User: The target is cytosine deaminase: MNDELGLQIAYEEAVKSYEEGGIPIGAALVSADGVVLGRGHNERIQKNNPILHAETAALIDAGRVDAKVYKVATMYSTLASCFMCSGACLLYGINRVVMGENKTVQGGEELLASKGVKVVNMNSEKCYDLLQKFIKERPQEWHQAHPEEFEA
The starting design is a 91-residue minibinder: NRFLERLIQYVVKKYKLSPEQEAELRAVSARAMEFYYNKHIKPYKDDPNSPEGQYRYRRWEEFGESDLKLMVYTTVDRLREEQAERDGLNN

The predicted pose of the binder on its target:
């Protein structure tokens, strides 16, 4: 799997979210053959929906997918997946998760690894920089979306 | 799709794919294109109230270049890995 190209698709979704005024986090669910089953971005702000994260948007866009396809698919996300999205990956048996960065926040990396999911961090500067740009511009929107991360 | 055809020709030349490998790449690509057509175009084609706006946003050329690159290079990587295994290469 070409993880740079997979993450690029997630990054393009993050850019779309930013252009819409939303939180610039993107995701893509990609089959073993490199087919984008679904892609999406955080729409908390755009849709007034706190559980519409990038990964859940990508899963919704993919629609109903056969279990054997999930097992060999990769979820790309520009930011570490939270516990909700990590749980969705576990629920459907997605065994490979690739993130752009986890400097801004950490998520369910340890949970995923404990269940045998392969977790890859690309340490992408562009994913990080885009999210930091949003946080500088709209810190109250970020804080509201991530109250646990700020207060631990 | 003009972009896809150019990309296939490029990777065939660059990686010196055999006629059999090129045929496999084209078969995988055709299945992927059918999947994308069924996902993004077919549901909206016969709905007169919906298709124009959604069709434009999901038009293959606007939406699919990164998607097509990922599929093509994933397939090329697999074909090259399989060839290396057949050649019996060690470390």
């Amino acid at each position: 799997m070409n993880d740079e190209l997979g993450l690029q698709i997630a990054y393009e979704e993050a850019v779309k979210s930013y252009e819409e005024g939303g939180i610039p986090i993107g995701a893509a669910l990609v089959s073993a053959d490199g087919v984008v089953l679904g892609r999406g971005h955080n729409e908390r702000i755009q849709k007034n929906n706190p559980i519409l994260h990038a990964e859940t948007a990508a899963l919704i866009d993919a629609g109903r997918v056969d279990a054997k396809v999930y097992k060999v698919a990769t979820m790309y996300s520009t930011l570490a997946s939270c516990f909700m999205c990590s749980g969705a990956c576990l629920l459907y048996g997605i065994n490979r998760v690739v993130m752009g960065e986890n400097k801004t926040v950490q998520g369910g990396e340890e949970l995923l690894a404990s269940k045998g999911v392969k977790v890859v961090n690309m340490n992408s500067e562009k994913c990080y920089d885009l999210l930091q740009k949003f946080i500088k511009e709209r810190p109250q929107e970020w804080h509201q979306a991530h109250p646990e991360e700020f207060e631990a | 799709n003009r972009f896809l055809e150019r990309l296939i020709q490029y990777v065939v030349k660059k990686y010196k794919l055999s006629p059999e490998q090129e045929a496999e790449l084209r078969a995988v690509s055709a299945r992927a294109m059918e999947f994308y057509y069924n996902k993004h175009i077919k549901p909206y084609k016969d709905d007169p109230n919906s298709p124009e706006g959604q069709y434009r946003y999901r038009r293959w050329e606007e939406f699919g270049e990164s998607d097509l690159k990922l599929m093509v290079y994933t397939t090329v990587d697999r074909l090259r890995e399989e060839q290396a295994e057949r050649d019996g290469l060690n470390n």
How does it sit?

Expert: The structures and outcomes here are all computed, and none has been confirmed by experiment. On the binder's second helix, F35 and Y36 cover target V35, V36 and L37, while K39 pairs with target D61. On its third, L70 nestles among target L5, G6, I9, V30 and G34, flanked by binder Y73 and T74. Binder F63 and D67 meet target R39.

User: The first trial swaps binder V28, which makes no lasting target contact. Would V28I strengthen the predicted grip?

Expert: Yes, it is predicted to strengthen binding. I28 also stays off the target, but binder Y55 and R56 gain bonds to target D61 as K39 loses its salt bridge there. The larger side chain may subtly reposition the helices. V28I is carried forward.

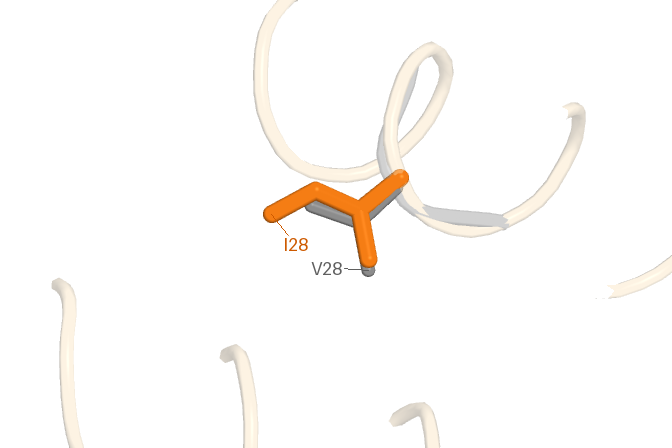
V28I, with no target residue near enough to draw; close-ups show old side chains in gray, new ones in orange and target residues in blue. The close-ups each come from a single predicted structure, whose polar contacts are dashed; a bond that most other predictions lack is treated as absent in the text.

User: Binder K45 also sits clear of the target. Gain, loss or no change from K45L?

Expert: A predicted loss. L45 makes no contact either, and the hydrogen bonds from binder Y55 and R56 to target D61 disappear. Any effect is presumably indirect.

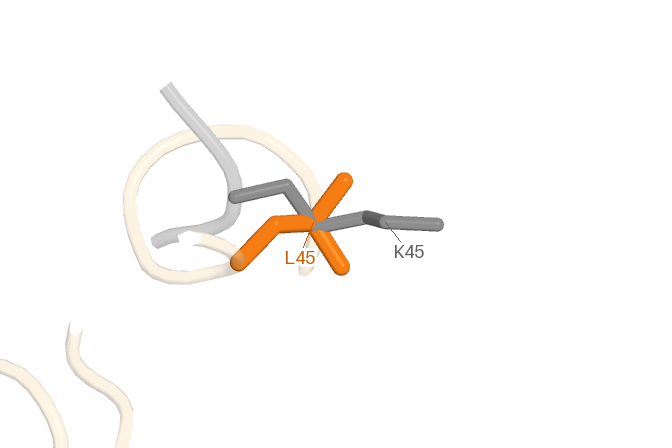
K45L, with no target residue nearby.

User: Binder F35 rests against target V35 and L37. Should F35Y bind worse than the best design so far?

Expert: Yes, worse in the prediction. Y35 keeps target V35 but loses L37, and several polar contacts elsewhere go too. The added hydroxyl probably suits this greasy patch poorly.

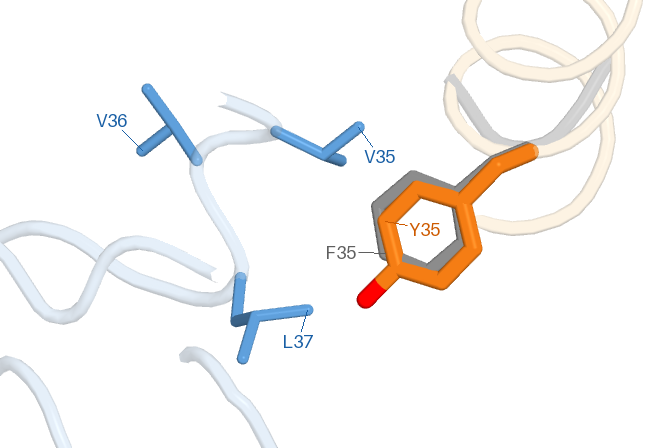
F35Y beside target V35, V36 and L37.

User: Binder F35 covers target V35 and L37, Y36 touches V35 and bonds to the V36 backbone, and L70 sits among target L5, G6, I9, V30 and G34. Would F35P, Y36M and L70Q tighten the grip?

Expert: No, predicted binding is far weaker, and no reliable pose emerges. Proline can disrupt a helix, methionine lacks tyrosine's hydroxyl, and glutamine is polar for that hollow. Any of them could be responsible.

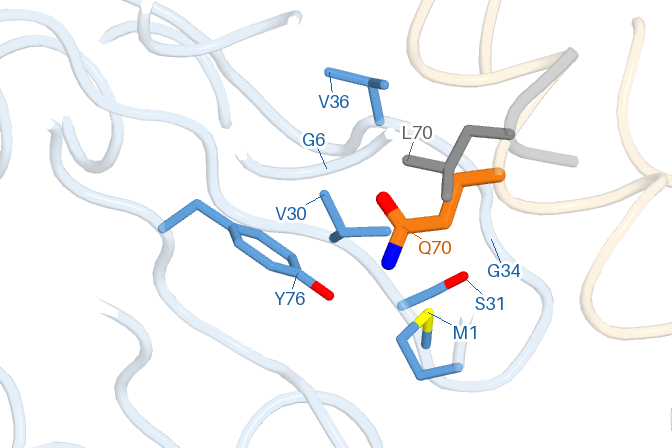
L70Q, laid onto the earlier design's pose, near target G6, V30 and G34.

User: Binder Y36 holds target V35 and the V36 backbone, while D67 touches target V36 and pairs with R39, close to acidic E12. Gain, loss or no change from Y36H with D67F?

Expert: A large predicted loss. H36 lets go of the target, and F67 keeps V36 but cannot pair with R39. Losing polar links at both positions may explain it, though neither swap is isolated.

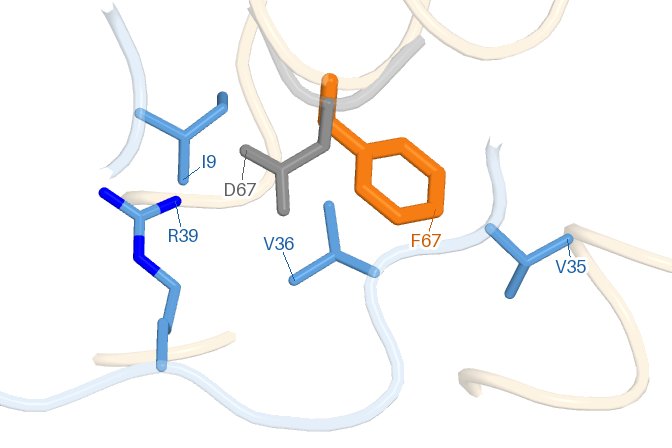
D67F near target I9, V36 and R39.

User: Binder E62 forms a salt bridge with target K16 but lies near acidic E13. Should E62N bind worse?

Expert: Yes, it is expected to. N62 has no lasting contact, and binder R59 loses its links to target E13 and R39. A short, neutral side chain probably cannot engage this charged surface.

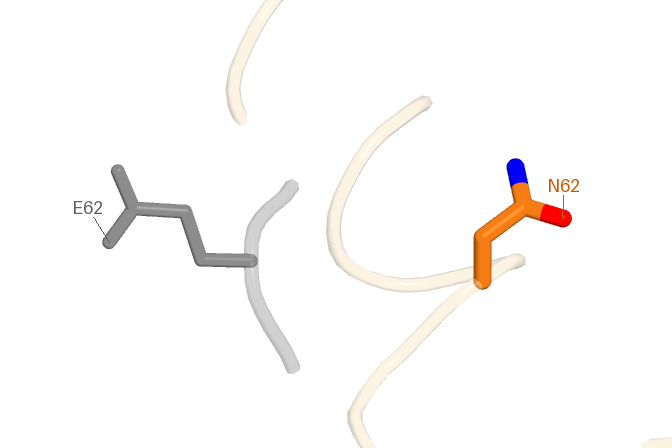
E62N, with the old binder laid onto the new pose and no target residue near enough to draw.

User: Binder R59 pairs with target E13 and D61 and bonds to the R39 backbone, despite positive K16 and R39 nearby. Binder K69 grazes target L5. Would R59H with K69W strengthen the grip?

Expert: No, the predicted grip weakens. H59 drops out of contact, and W69 still only brushes L5. Arginine's contacts go unreplaced, which may matter, but the tryptophan could also contribute.

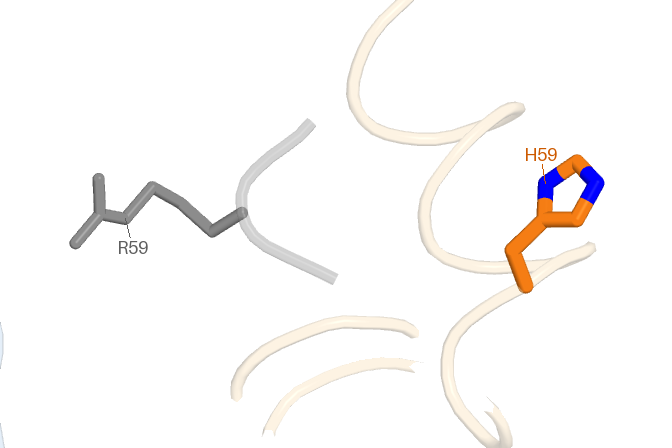
R59H, with the old binder laid onto the new pose and no target residue drawn.

User: Binder A32 just reaches target V35, and T75 skims target D33. Gain, loss or no change from A32Y with T75S?

Expert: A computed loss. S75 still skims D33. Y32 settles against target V35, but binder Y36 loses its hold on V35 and V36, and F35 loses L37. The new ring may crowd out its neighbours.

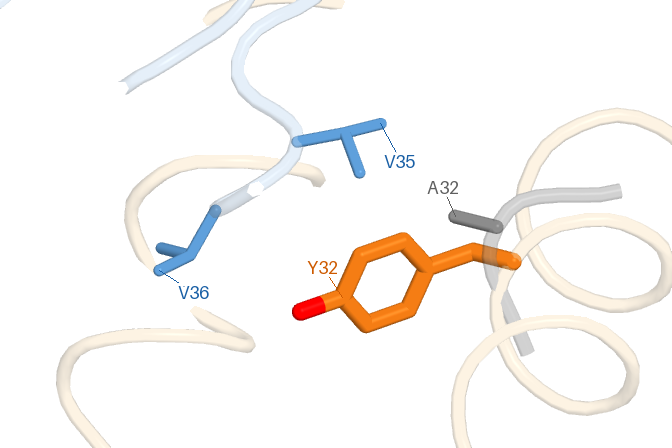
A32Y beside target V35 and V36.

User: Binder E62 pairs with target K16 near E13, D67 pairs with target R39 near E12, and A84 is out of contact. Should E62R, D67S and A84K together bind worse?

Expert: No, they should bind better, by prediction. R62 forms a salt bridge with target E19, S67 hydrogen-bonds to R39, and K84 stays clear. Binder F63 now also lies against target E12, E13 and K16. Removing acids from beside E12 and E13 plausibly helps, although that alone did not suffice with E62N. All three swaps are carried forward, with credit undivided.

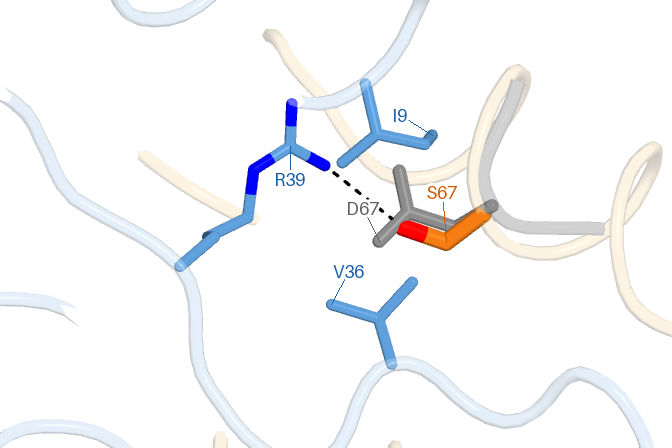
D67S near target I9, V36 and R39.

User: Binder K69 grazes target L5, and Y73 leans on it. Would K69R with Y73Q strengthen the grip?

Expert: No, predicted binding stays roughly where it was. R69 grazes L5, while Q73 touches both L5 and target N2. This edge apparently does not require a ring. Neither swap is kept.

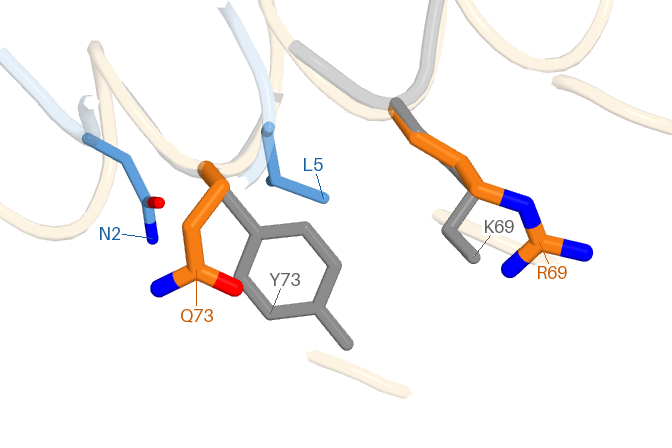
Y73Q and K69R near target N2 and L5.

User: Binder K39 bonds to target L37 and D61, R62 meets target K16 and E19, and F63 spans target E12, E13, K16 and R39. Gain, loss or no change from K39Y, R62M and F63W?

Expert: A large predicted loss. Y39 only brushes target R64, M62 brushes R39, and W63 moves to V35. Binder Y36 loses its contacts as well. Removing the charges while enlarging the ring seems to shift the whole binder.

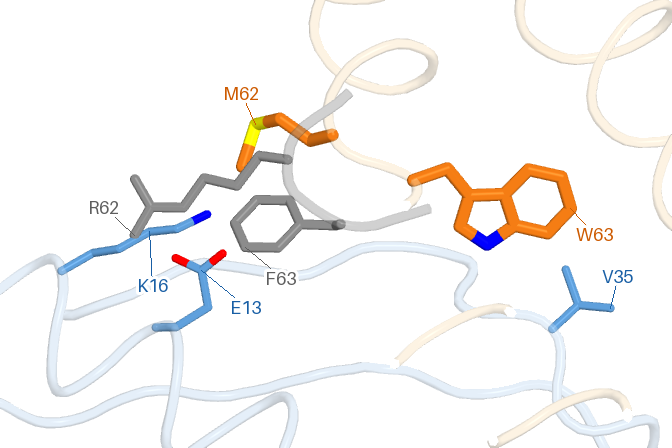
R62M and F63W, with the old binder laid onto the new pose, near target E13, K16 and V35.

User: Binder L70 fits among target L5, G6, V30 and G34, and M71 bonds backbone to backbone with G34. Should L70F with M71F bind worse?

Expert: Yes, far worse in the prediction. F70 adds target M1 and N2, and F71 lies on D33, G34 and V35, but the backbone bond goes, as does binder T74's contact with D33. The rings may prop the helix away, so touching more residues need not mean a better fit.

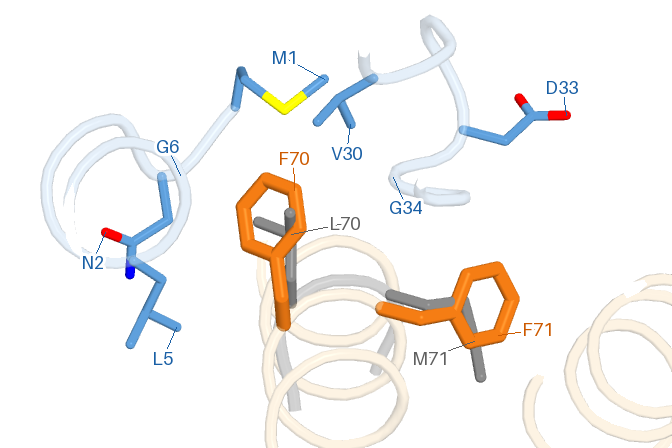
L70F and M71F near target L5, V30 and G34.

User: Binder R56 forms a salt bridge with target D61. Would R56K strengthen the grip?

Expert: No, computed binding is about the same. K56 loses contact, but binder R59 takes up a bridge to D61, perhaps compensating. R56 stays.

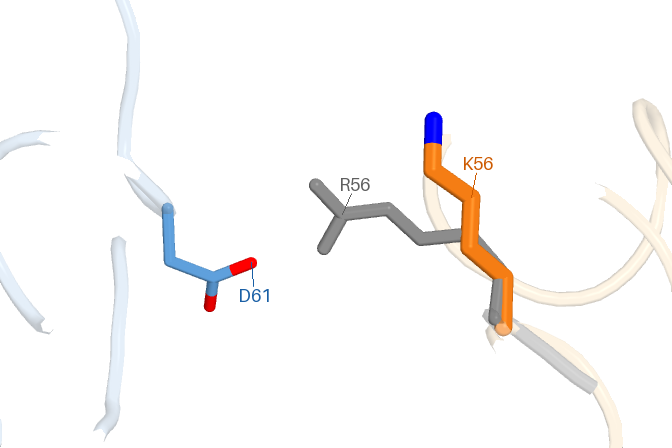
R56K near target D61.

User: Binder R62 meets target K16 and E19, L70 fills the hollow by target V30, and Y73 leans on target L5. Gain, loss or no change from R62N, L70R and Y73F?

Expert: A large predicted loss, leaving no dependable pose. Burying arginine in a nonpolar hollow is a likely cause, though asparagine at 62 also fared poorly earlier.

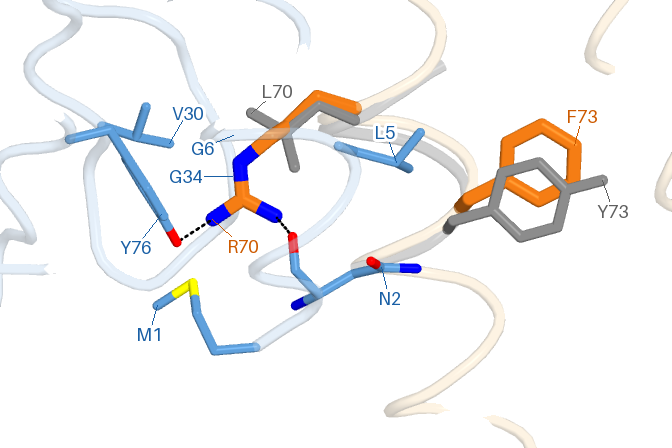
L70R and Y73F near target L5, V30 and G34.

User: Binder H40 is out of contact. R59 pairs with target E13 and bonds to the backbone of R39, whose charge it shares. Should H40Y with R59Q bind worse?

Expert: No, predicted binding improves. Y40 brushes target R39 and D61, Q59 brushes E13 and K16, and binder Y55 gains a hydrogen bond to K16. Less positive charge near target R39 may help, but R59H also removed charge in a losing pair, so the explanation is incomplete. Both swaps are carried forward.

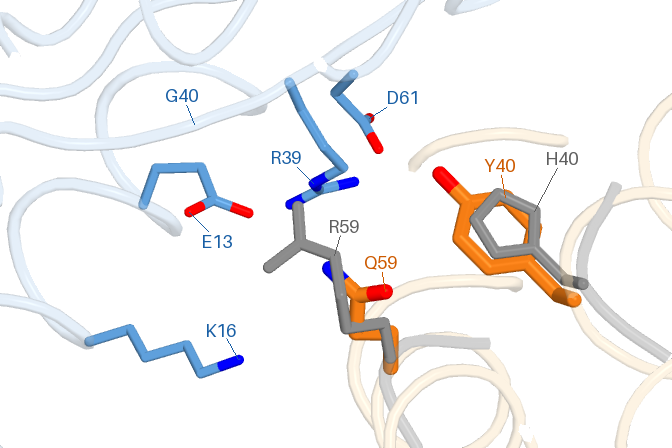
R59Q and H40Y near target E13, K16, R39 and D61.

User: Binder K39 holds target D61, Y55 bonds to target K16, and D77 skims target N2. Would K39P, Y55F and D77E strengthen the grip?

Expert: No, the modelled grip is much weaker. E77 gains a hydrogen bond to N2, but P39 loses D61 and F55 only grazes K16. Binder F35 also leaves its patch, suggesting that proline distorts the second helix.

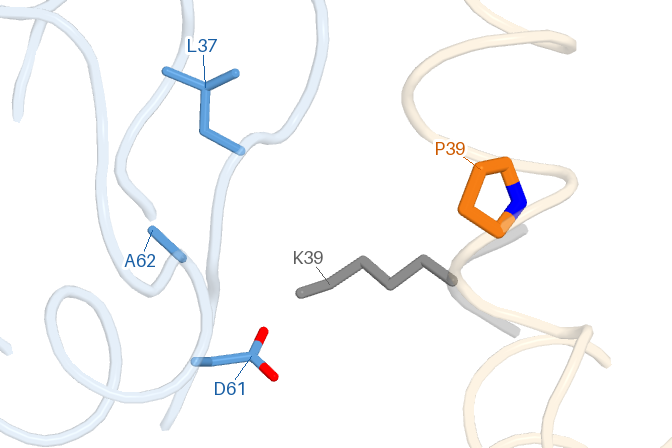
K39P near target L37, D61 and A62.

User: Binder S67 now lightly touches target I9, G34, V36 and R39. Gain, loss or no change from S67E?

Expert: No real change is predicted. E67 lies against target V36 and pairs with R39, while binder Y36 loses its packing against V36. The gains and losses may cancel, and S67 stays.

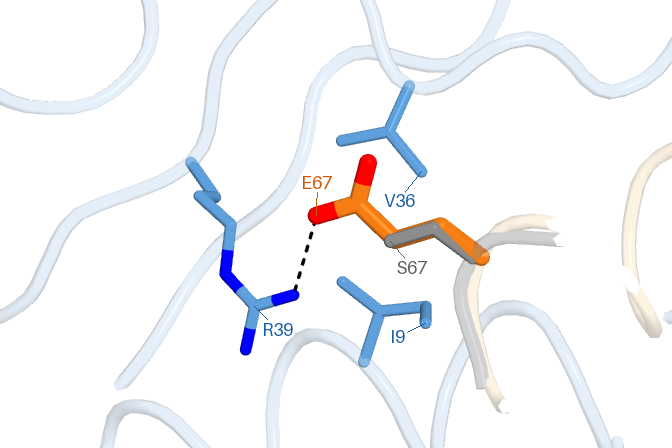
S67E near target I9, V36 and R39.

User: Binder K39 holds target D61, R62 pairs with target E19, and F63 lies across target E12, K16 and R39. Should K39H, R62Y and F63K bind worse?

Expert: Yes, far worse by prediction. H39 keeps the backbone bond to D61 without the salt bridge, Y62 loses contact, and K63 touches only R39. Lost charge pairs and a lysine beside arginine are both plausible causes.

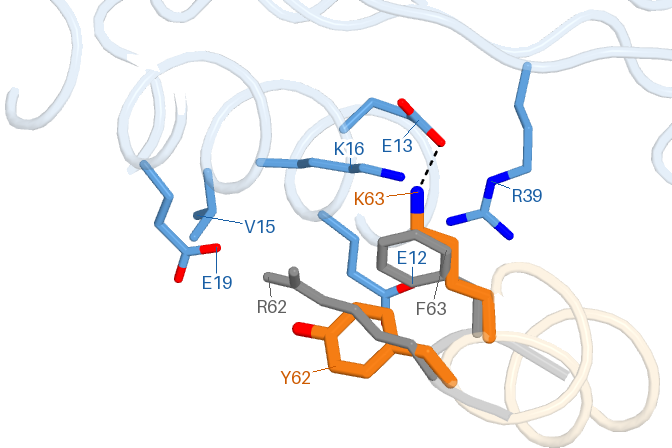
F63K and R62Y near target E12, K16, E19 and R39.

User: Which design is best overall?

Expert: The one carrying V28I, H40Y, R59Q, E62R, D67S and A84K. It has a confidently modelled interface and is predicted to bind far better than the start.

Its sequence is: NRFLERLIQYVVKKYKLSPEQEAELRAISARAMEFYYNKYIKPYKDDPNSPEGQYRYRQWERFGESSLKLMVYTTVDRLREEQKERDGLNN

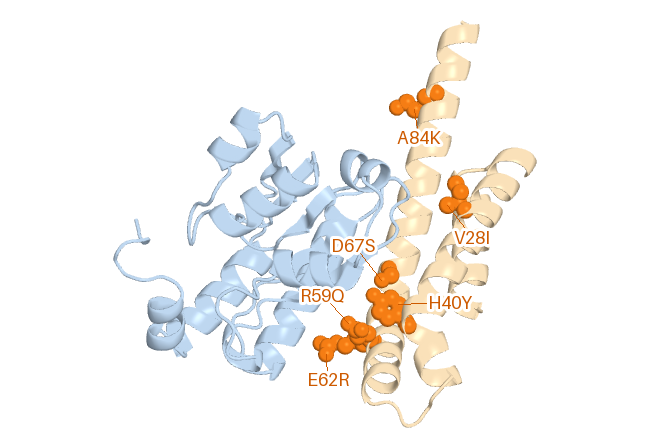
The whole final complex, with the target pale blue, the binder pale orange and side chains that differ from the start as orange spheres.

User: What does this target want from a binder?

Expert: The predictions favor a close nonpolar fit bordered by well-placed charges. Binder L70 suits the hollow at target L5, G6, V30 and G34, with the M71 backbone bonded to G34. F35 suits target V35 and L37, and Y36 supplies a hydrogen bond to the target's V36 backbone.

On the charged side, they favor binder K39 facing target D61, R62 reaching E19, Y55 bonding to K16, and F63 lying across E12, K16 and R39. There is more latitude at binder 56 for lysine, at 67 for serine or glutamate, and at 69 and 73 for arginine and glutamine together.

They disfavor polar or bulkier residues at binder 70, proline in the second helix, a large ring at 32, and removing the charges at 39 and 62, although these lessons come from combined swaps. The clearest single-swap warnings are tyrosine at 35, asparagine at 62 and, away from the interface, leucine at 45.